This site on 8-oxo-dGTP diphosphatase, from Alphaproteobacteria, poses a mixed chemical problem. Greasy side chains from a helix and neighboring strands lie beside histidines and a glycine-rich loop, so a binder must cover nonpolar surface while accommodating polar groups.

The target sequence, possibly one domain of the enzyme: MLKAEPFGGAKLAALHHGHVLVYRRDDIPTIPFPGCIDLPGGGREGTESPVQCALRELHEEFGLDLPPARIIYARSYPNSHDTPLPSHFLALHLEAADIPAIRFGSEGCDPTLMPVTQFLAHPQAIPHLQQRLAACLATLNYTVS

The starting design, a 63-residue minibinder: MSDPRRLPNAAVVIKMLVEVGFGVEQIVRIFRGLLPGEEAEVRSMAERFMRELRERREREARQ

The predicted pose of the binder on its target:
Amino acid sequence: MLKAEPFGGAKLAALHHGHVLVYRRDDIPTIPFPGCIDLPGGGREGTESPVQCALRELHEEFGLDLPPARIIYARSYPNSHDTPLPSHFLALHLEAADIPAIRFGSEGCDPTLMPVTQFLAHPQAIPHLQQRLAACLATLNYTVS
Amino acid sequence: MSDPRRLPNAAVVIKMLVEVGFGVEQIVRIFRGLLPGEEAEVRSMAERFMRELRERREREARQ
């Protein structure tokens, strides 16, 4: 049994035809990035891999149960917030049939599929996620129009 | 056997489908199997979100 490398958490760009799945964080002044536009994801639980972490969070937050084979991009980043553990940024394509299966959970609000160009320029989107999404889209040679 | 959250969750999904460019009739077809007997409500929601999207884009174009 191979041990997973340590990491703090994973974020997921779930993409559909130039749009990305987002939600708005609770506007609570004591949490990081209150009221900001966020991507599915969160902190590692147990011994899960980065792929398992991202897909578990997608399931918890949006009710989607997608297999690991759907992941098309994965990259590790140093954590930018006082912890030495890396963060992972992953991406998958949502198919049209996945969208009606969405069941948004109780954390946060305003779930939507936002144009990637809007997310990348949005004054309330989490800045390091804007940077990571831009790098992901460039690597995938993704058309954003 | 209805789920008391079916219509509020449908609104979330319909709004997403409108955002990505689905038309009212496409949305109605998708939900015909998912929410049988609710076609009028699905159509009403899709039409409302389509108007809201148009109005938002017009406001943004003026600013």
């Amino acid at each position: 049994m191979l041990k997973a490398e340590p990491f703090g958490g994973a974020k997921l760009a779930a993409l559909h035809h130039g749009h990305v799945l987002v939600y708005r964080r609770d506007d609570i002044p004591t949490i990081p990035f209150p009221g900001c536009i966020d991507l599915p994801g969160g902190g590692r639980e147990g011994t899960e891999s980065p792929v398992q972490c991202a897909l578990r969070e997608l399931h918890e937050e949006f009710g989607l149960d997608l297999p690991p084979a759907r992941i098309i991009y994965a990259r590790s980043y140093p954590n930018s917030h006082d912890t030495p553990l890396p963060s992972h940024f992953l991406a998958l394509h949502l198919e049209a049939a996945d969208i009606p299966a969405i069941r948004f959970g109780s954390e946060g609000c305003d779930p939507t599929l936002m144009p990637v160009t809007q997310f990348l320029a949005h004054p309330q989107a989490i800045p390091h996620l804007q940077q990571r999404l831009a790098a992901c889209l460039a690597t995938l040679n993704y058309t954003v129009s | 056997m209805s789920d008391p959250r079916r219509l509020p969750n449908a609104a979330v999904v319909i709004k997403m489908l409108v955002e990505v460019g689905f038309g009212v009739e496409q949305i109605v077809r998708i939900f015909r199997g998912l929410l049988p007997g609710e076609e009028a409500e699905v159509r009403s929601m899709a039409e409302r979100f389509m108007r809201e999207l148009r109005e938002r884009r017009e406001r943004e174009a003026r600013q």

All structures and changes in binding described here come from computation, with no laboratory measurement. Each design is made from the current lead and compared with it, beginning with the starting design. Swaps are always in the binder.

## Design 1

What does L34→V do in a loop of the binder?

Result: The design ranks worse. L34 only grazes target P100, and with the shorter valine the calculation finds no reliable binding arrangement. So faint an original contact does little to explain the loss.

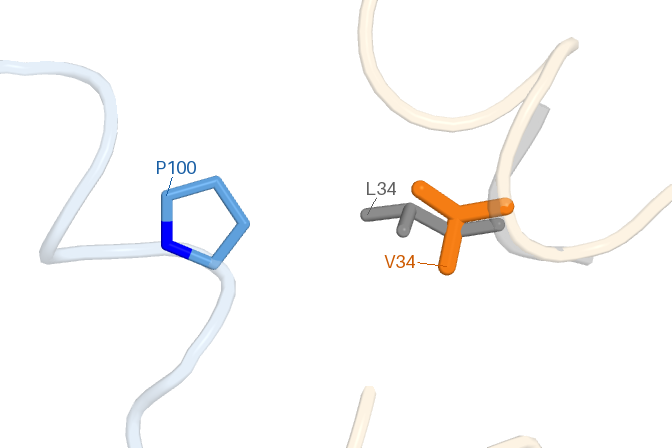
L34→V near target P100, with the variant laid onto the earlier design's pose; in close-ups the old side chain is gray, the new one orange and target residues blue. These views use one predicted model apiece and draw its polar contacts as dashes; the description keeps to bonds found in a majority of the models.

## Design 2

How does L34→V fare together with F22→Y, another loop swap?

Result: Predicted affinity rises. Binder F22 only brushes target H16 and A96, whereas Y22 rests against H16 and hydrogen-bonds to it. Binder V34 and F31 now sit on target P100, although V13 leaves that proline and the backbone of E19 loses its hydrogen bond to target H19.

Since L34→V alone is disfavored, the tyrosine appears to make the difference, plausibly by offering the histidine both a ring and a hydroxyl. It is not tested without V34. Both swaps enter the current lead.

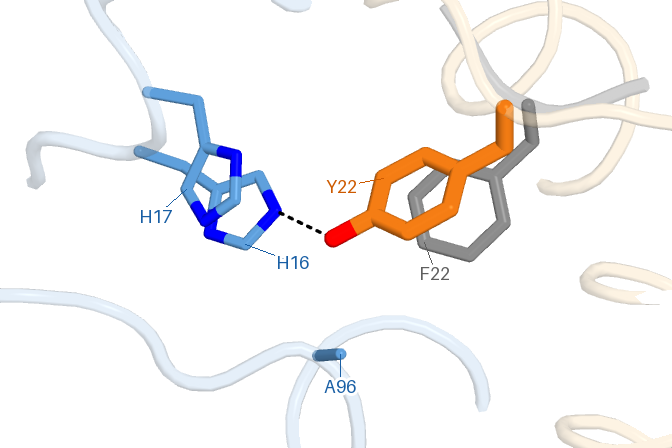
F22→Y with target H16, H17 and A96.

## Design 3

What follows from V13→T in the binder's first helix?

Result: The calculation favors it. V13 lies against target I99 and I102, and T13 keeps these while adding P100. Binder M16 gains target I99, and binder E19 recovers its backbone bond to target H19. Threonine is shaped much like valine and forms no hydrogen bond to the target here, so the gain may reflect a subtle reseating of the helix. T13 is carried forward.

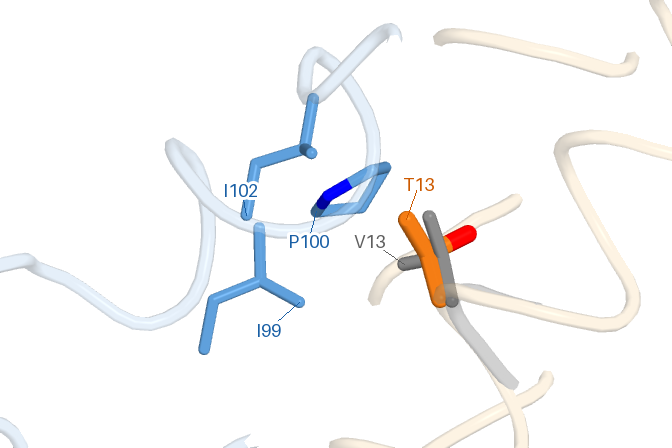
V13→T with target I99, P100 and I102.

## Design 4

What happens with V20→Y in the first helix and F31→M in the second?

Result: This design ranks far worse. In the current lead, V20 nestles against target H16, H19 and L113, and F31 lies on target P100. The variant has no dependable placement on the target. A tyrosine ring could crowd the space that valine fills, but the two swaps cannot be judged separately.

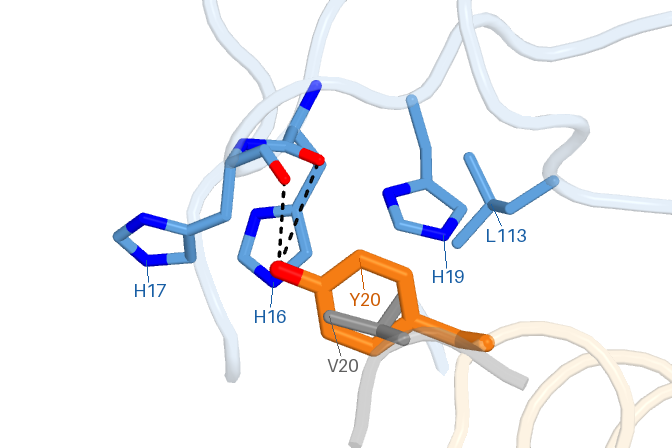
V20→Y with target H16, H17, H19 and L113.

## Design 5

How does the binder respond to R5→E, in its opening loop, plus T13→I?

Result: Predicted affinity falls sharply. Neither R5 nor E5 holds a steady contact with the target, and I13 meets target I99, P100 and I102 just as T13 does. Elsewhere, binder M16 loses target I99 and binder I30 loses target A96. The larger isoleucine might shift the helix, or the charge reversal might act at a distance; the contacts do not settle which.

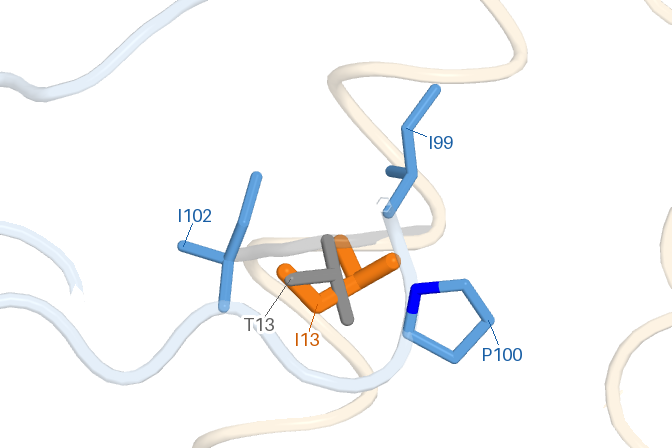
T13→I with target I99, P100 and I102.

## Design 6

What is the effect of E19→K in the first helix, paired with V34→I?

Result: The pair is strongly disfavored by the calculation. Beforehand, binder E19 bonds to target H19 through its backbone and V34 rests on target P100. Afterward, no convincing complex emerges. Lysine has the same backbone groups to offer, so its positive charge or the extra bulk of isoleucine may be responsible, with neither tested alone.

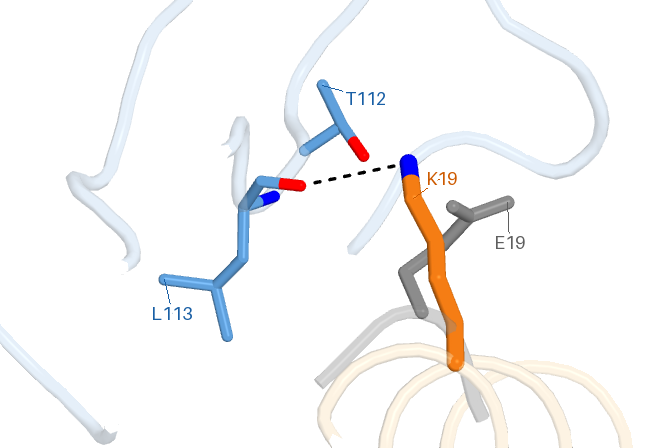
E19→K with target T112 and L113.

## Design 7

What comes of M16→I, midway along the first helix?

Result: The swap is predicted to be very harmful. Binder M16 reaches across target L21, I99, I102, P111, T112 and L113, while isoleucine retains only T112 and L113. Binder E19 also loses its bond to target H19, and V20 slips off target H16. Methionine's long, flexible chain probably follows this largely nonpolar pocket in a way that a shorter, branched one cannot.

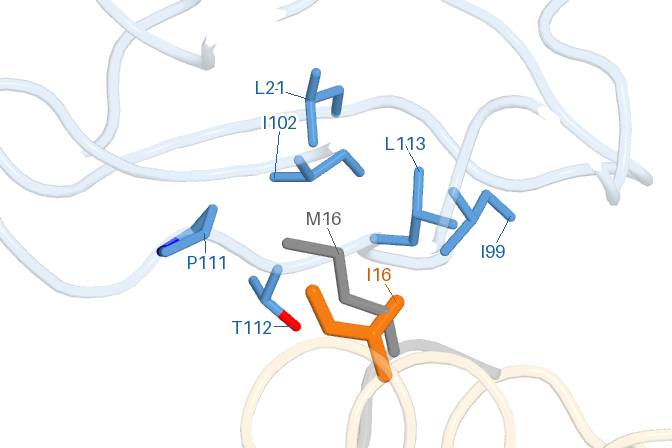
M16→I with target L21, I99, I102, P111, T112 and L113.

## Design 8

How does E19→Q, which removes a negative charge, affect the binder?

Result: It ranks about the same. The backbone bond from binder E19 to target H19 gives way to glancing contacts between Q19 and target H19, T112 and L113. Neither the charge nor that bond seems essential. The current lead keeps E19.

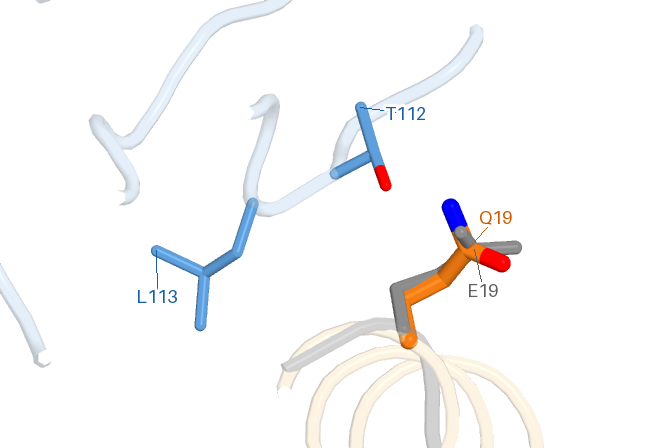
E19→Q with target T112 and L113.

## Design 9

What does the calculation make of L17→W in the first helix?

Result: Predicted affinity drops steeply. Binder L17 leans on target I99, but with tryptophan the binder has no credible docked position. Both side chains are hydrophobic, so the likely difficulty is fitting a broad, rigid ring system against the target's helix.

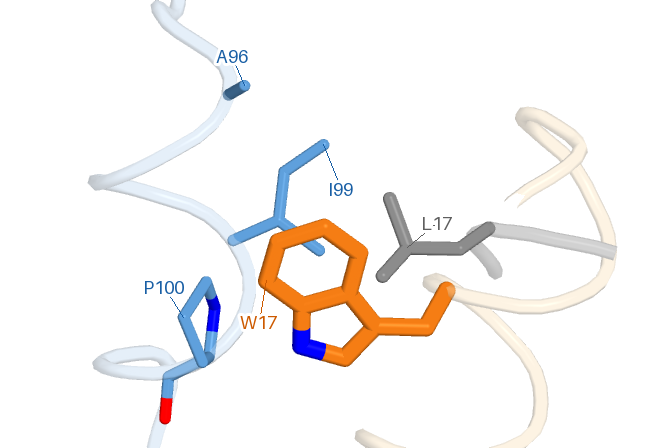
L17→W with target A96, I99 and P100.

## Design 10

Where does L17→M, combined with the reversion V34→L, leave the design?

Result: It ranks worse. Binder M17 touches target I99 as leucine does, and L34 touches target P100 as valine does. With the same partners at both positions, the contacts do not explain the decline or assign it to either swap.

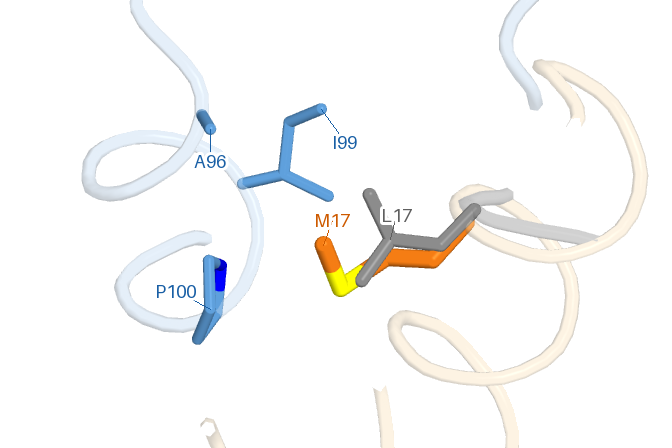
L17→M with target A96, I99 and P100.

## Design 11

What happens when the first helix takes V20→Q?

Result: The calculation disfavors it heavily. Valine fits among target H16, H19 and L113, whereas the glutamine variant cannot be placed with any certainty. Nearby histidines might seem to invite an amide, but this result and the tyrosine-containing design 4 are both consistent with a spot that suits a small, nonpolar side chain.

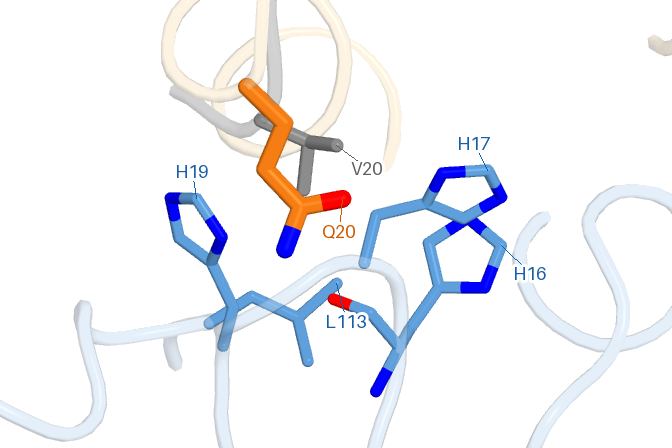
V20→Q with target H16, H17, H19 and L113, the variant laid onto the earlier design's pose.

## Design 12

What does F31→G do in the binder's second helix?

Result: The swap is predicted to be helpful. F31 lies against target P100, which glycine scarcely reaches. However, binder L35 now settles on that proline, V34 gains target A101, and N9 forms a hydrogen bond to the backbone of target F104. Removing the ring may let the neighboring loop approach more closely, repaying the lost contact. G31 joins the current lead.

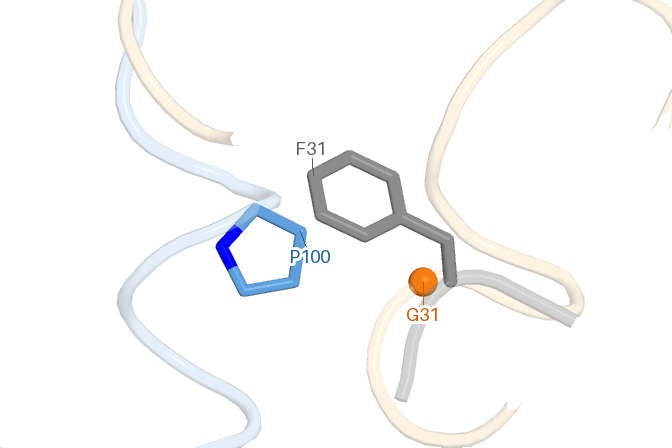
F31→G with target P100.

## Design 13

How does E19→Q fare now that the binder carries G31?

Result: Predicted affinity is essentially unchanged. Binder Q19 preserves the backbone bond to target H19 and adds a hydrogen bond to target T112. A new hydrogen bond need not bring a net gain, perhaps because both partners give up bonds to water. E19 stays.

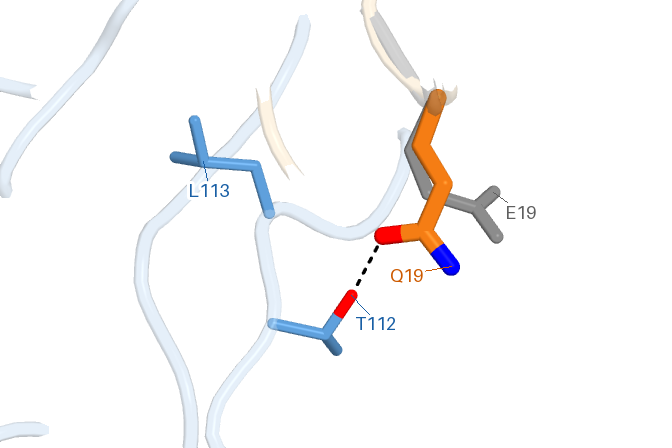
E19→Q with target T112 and L113.

## Design 14

What if E19→Q is accompanied by R57→M in the third helix?

Result: The pair is predicted to be harmless, though no improvement. Binder Q19 bonds to target T112, this time without the backbone bond that E19 makes to target H19. Neither R57 nor M57 engages the target steadily, which fits the lack of effect. Neither swap is kept.

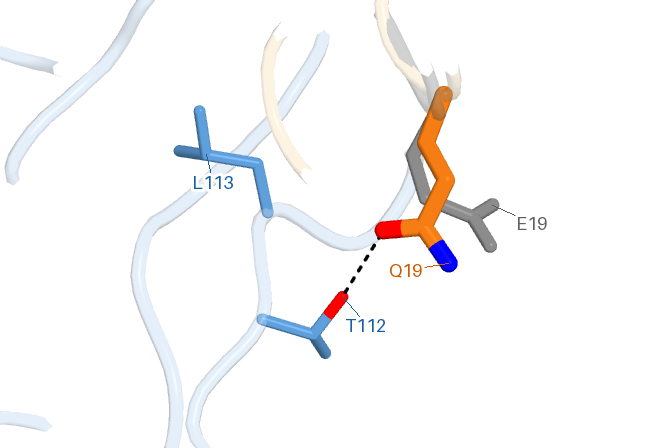
E19→Q with target T112 and L113.

## Design 15

How do the adjacent swaps M16→I and L17→M behave together?

Result: The design ranks much worse. Binder I16 holds target I99, T112 and L113 but gives up methionine's contacts with L21, I102 and P111. As in design 7, binder E19 loses its bond to target H19 and V20 loses target H16.

Binder M17 adds target P100 to I99, and the backbone of V34 bonds to target R103, but these gains do not compensate. Given its effect alone, M16→I is the probable cause.

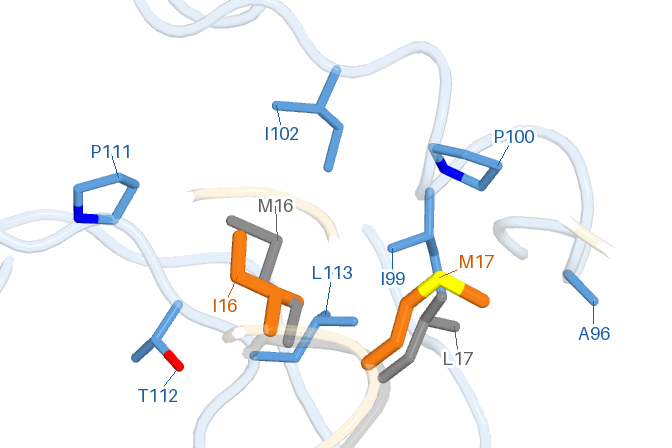
M16→I and L17→M with target A96, I99, P100, I102, P111, T112 and L113.

## Design 16

What is the effect of I30→L in the second helix?

Result: The ranking hardly moves. Binder I30 spans target A96 and P100, while leucine keeps only A96. Meanwhile, the backbone of binder V34 gains a hydrogen bond to target R103. The changes may offset each other, and this position seems to accept either branched shape. I30 is retained.

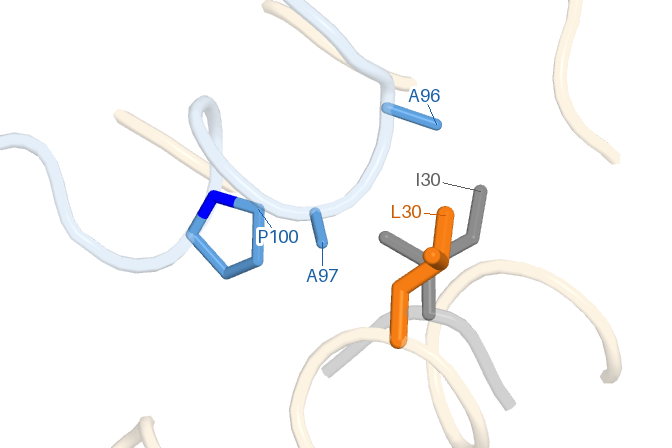
I30→L with target A96, A97 and P100.

## Design 17

What does L17→M do on its own?

Result: It is predicted to be harmless. Methionine keeps leucine's contact with target I99 and extends to P100 without a clear benefit, so L17 remains. Its flexible chain apparently fits where tryptophan does not. This also points toward V34→L as the liability in design 10, although that design still carries F31.

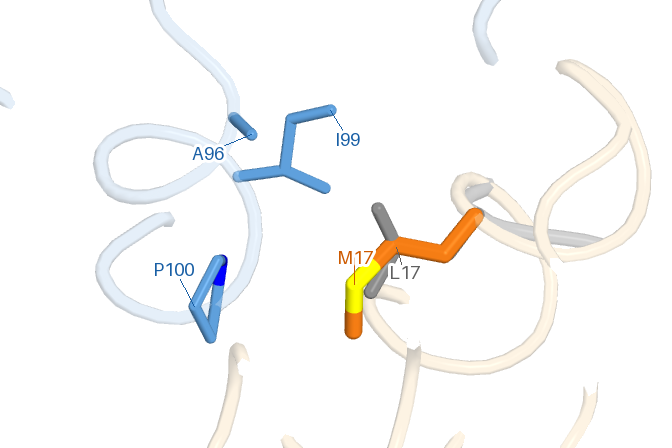
L17→M with target A96, I99 and P100.

## Design 18

How does M16→L compare with the current lead?

Result: Predicted affinity falls a long way. Binder L16 keeps target I99, I102, T112 and L113 but loses L21 and P111, and a new hydrogen bond from binder E19 to the backbone of target L113 does not make up for it. Every variant with isoleucine or leucine here misses L21 and P111, suggesting that methionine's reach matters beyond its hydrophobicity.

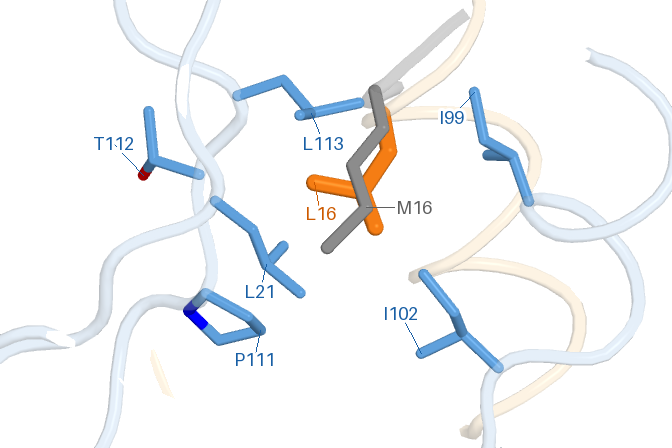
M16→L with target L21, I99, I102, P111, T112 and L113.

## What this target wants

The best overall is design 12, which carries V13→T, F22→Y, F31→G and L34→V. It ranks far better than the starting design, and its interface is predicted with confidence.

Its sequence: MSDPRRLPNAAVTIKMLVEVGYGVEQIVRIGRGVLPGEEAEVRSMAERFMRELRERREREARQ

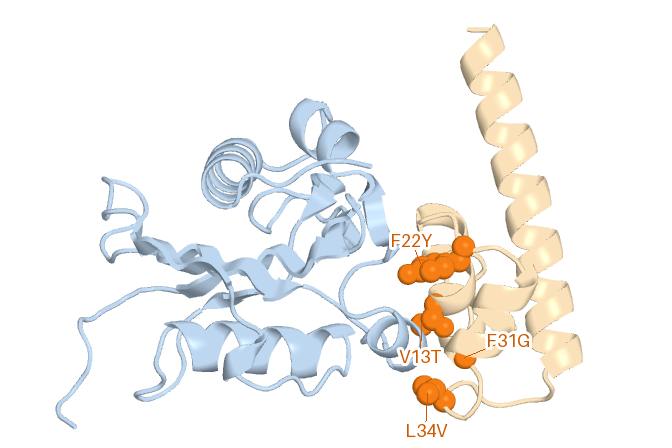
The whole final complex, with the target pale blue, the binder pale orange and the side chains that differ from the start as orange spheres.

The predictions favor a nonpolar center supplied by the binder's first helix. Its anchor is M16, whose long, unbranched chain reaches target L21 and P111 as well as I99, I102, T112 and L113. Around it, they favor compact T13 against target I99, P100 and I102, leucine or methionine at binder position 17 against target I99, and small, nonpolar V20 beside the target's histidines and L113.

At the edges, the calculation prefers tyrosine at binder position 22, hydrogen-bonded to target H16, and glycine over phenylalanine at position 31, with V34 and L35 covering target P100. Binder position 30 accepts isoleucine or leucine, and position 19 glutamate or glutamine. Binder R6 and N9 bond to the backbone of the target loop from F104 to G108, and V12 rests on target P111, but none of these is tested by a swap.

The swaps to avoid, by these predictions, are a branched replacement for binder M16, tryptophan at position 17 and glutamine at position 20. R5→E, T13→I, E19→K, V20→Y, F31→M, V34→I and V34→L appear only in disfavored pairs, so their individual costs remain uncertain.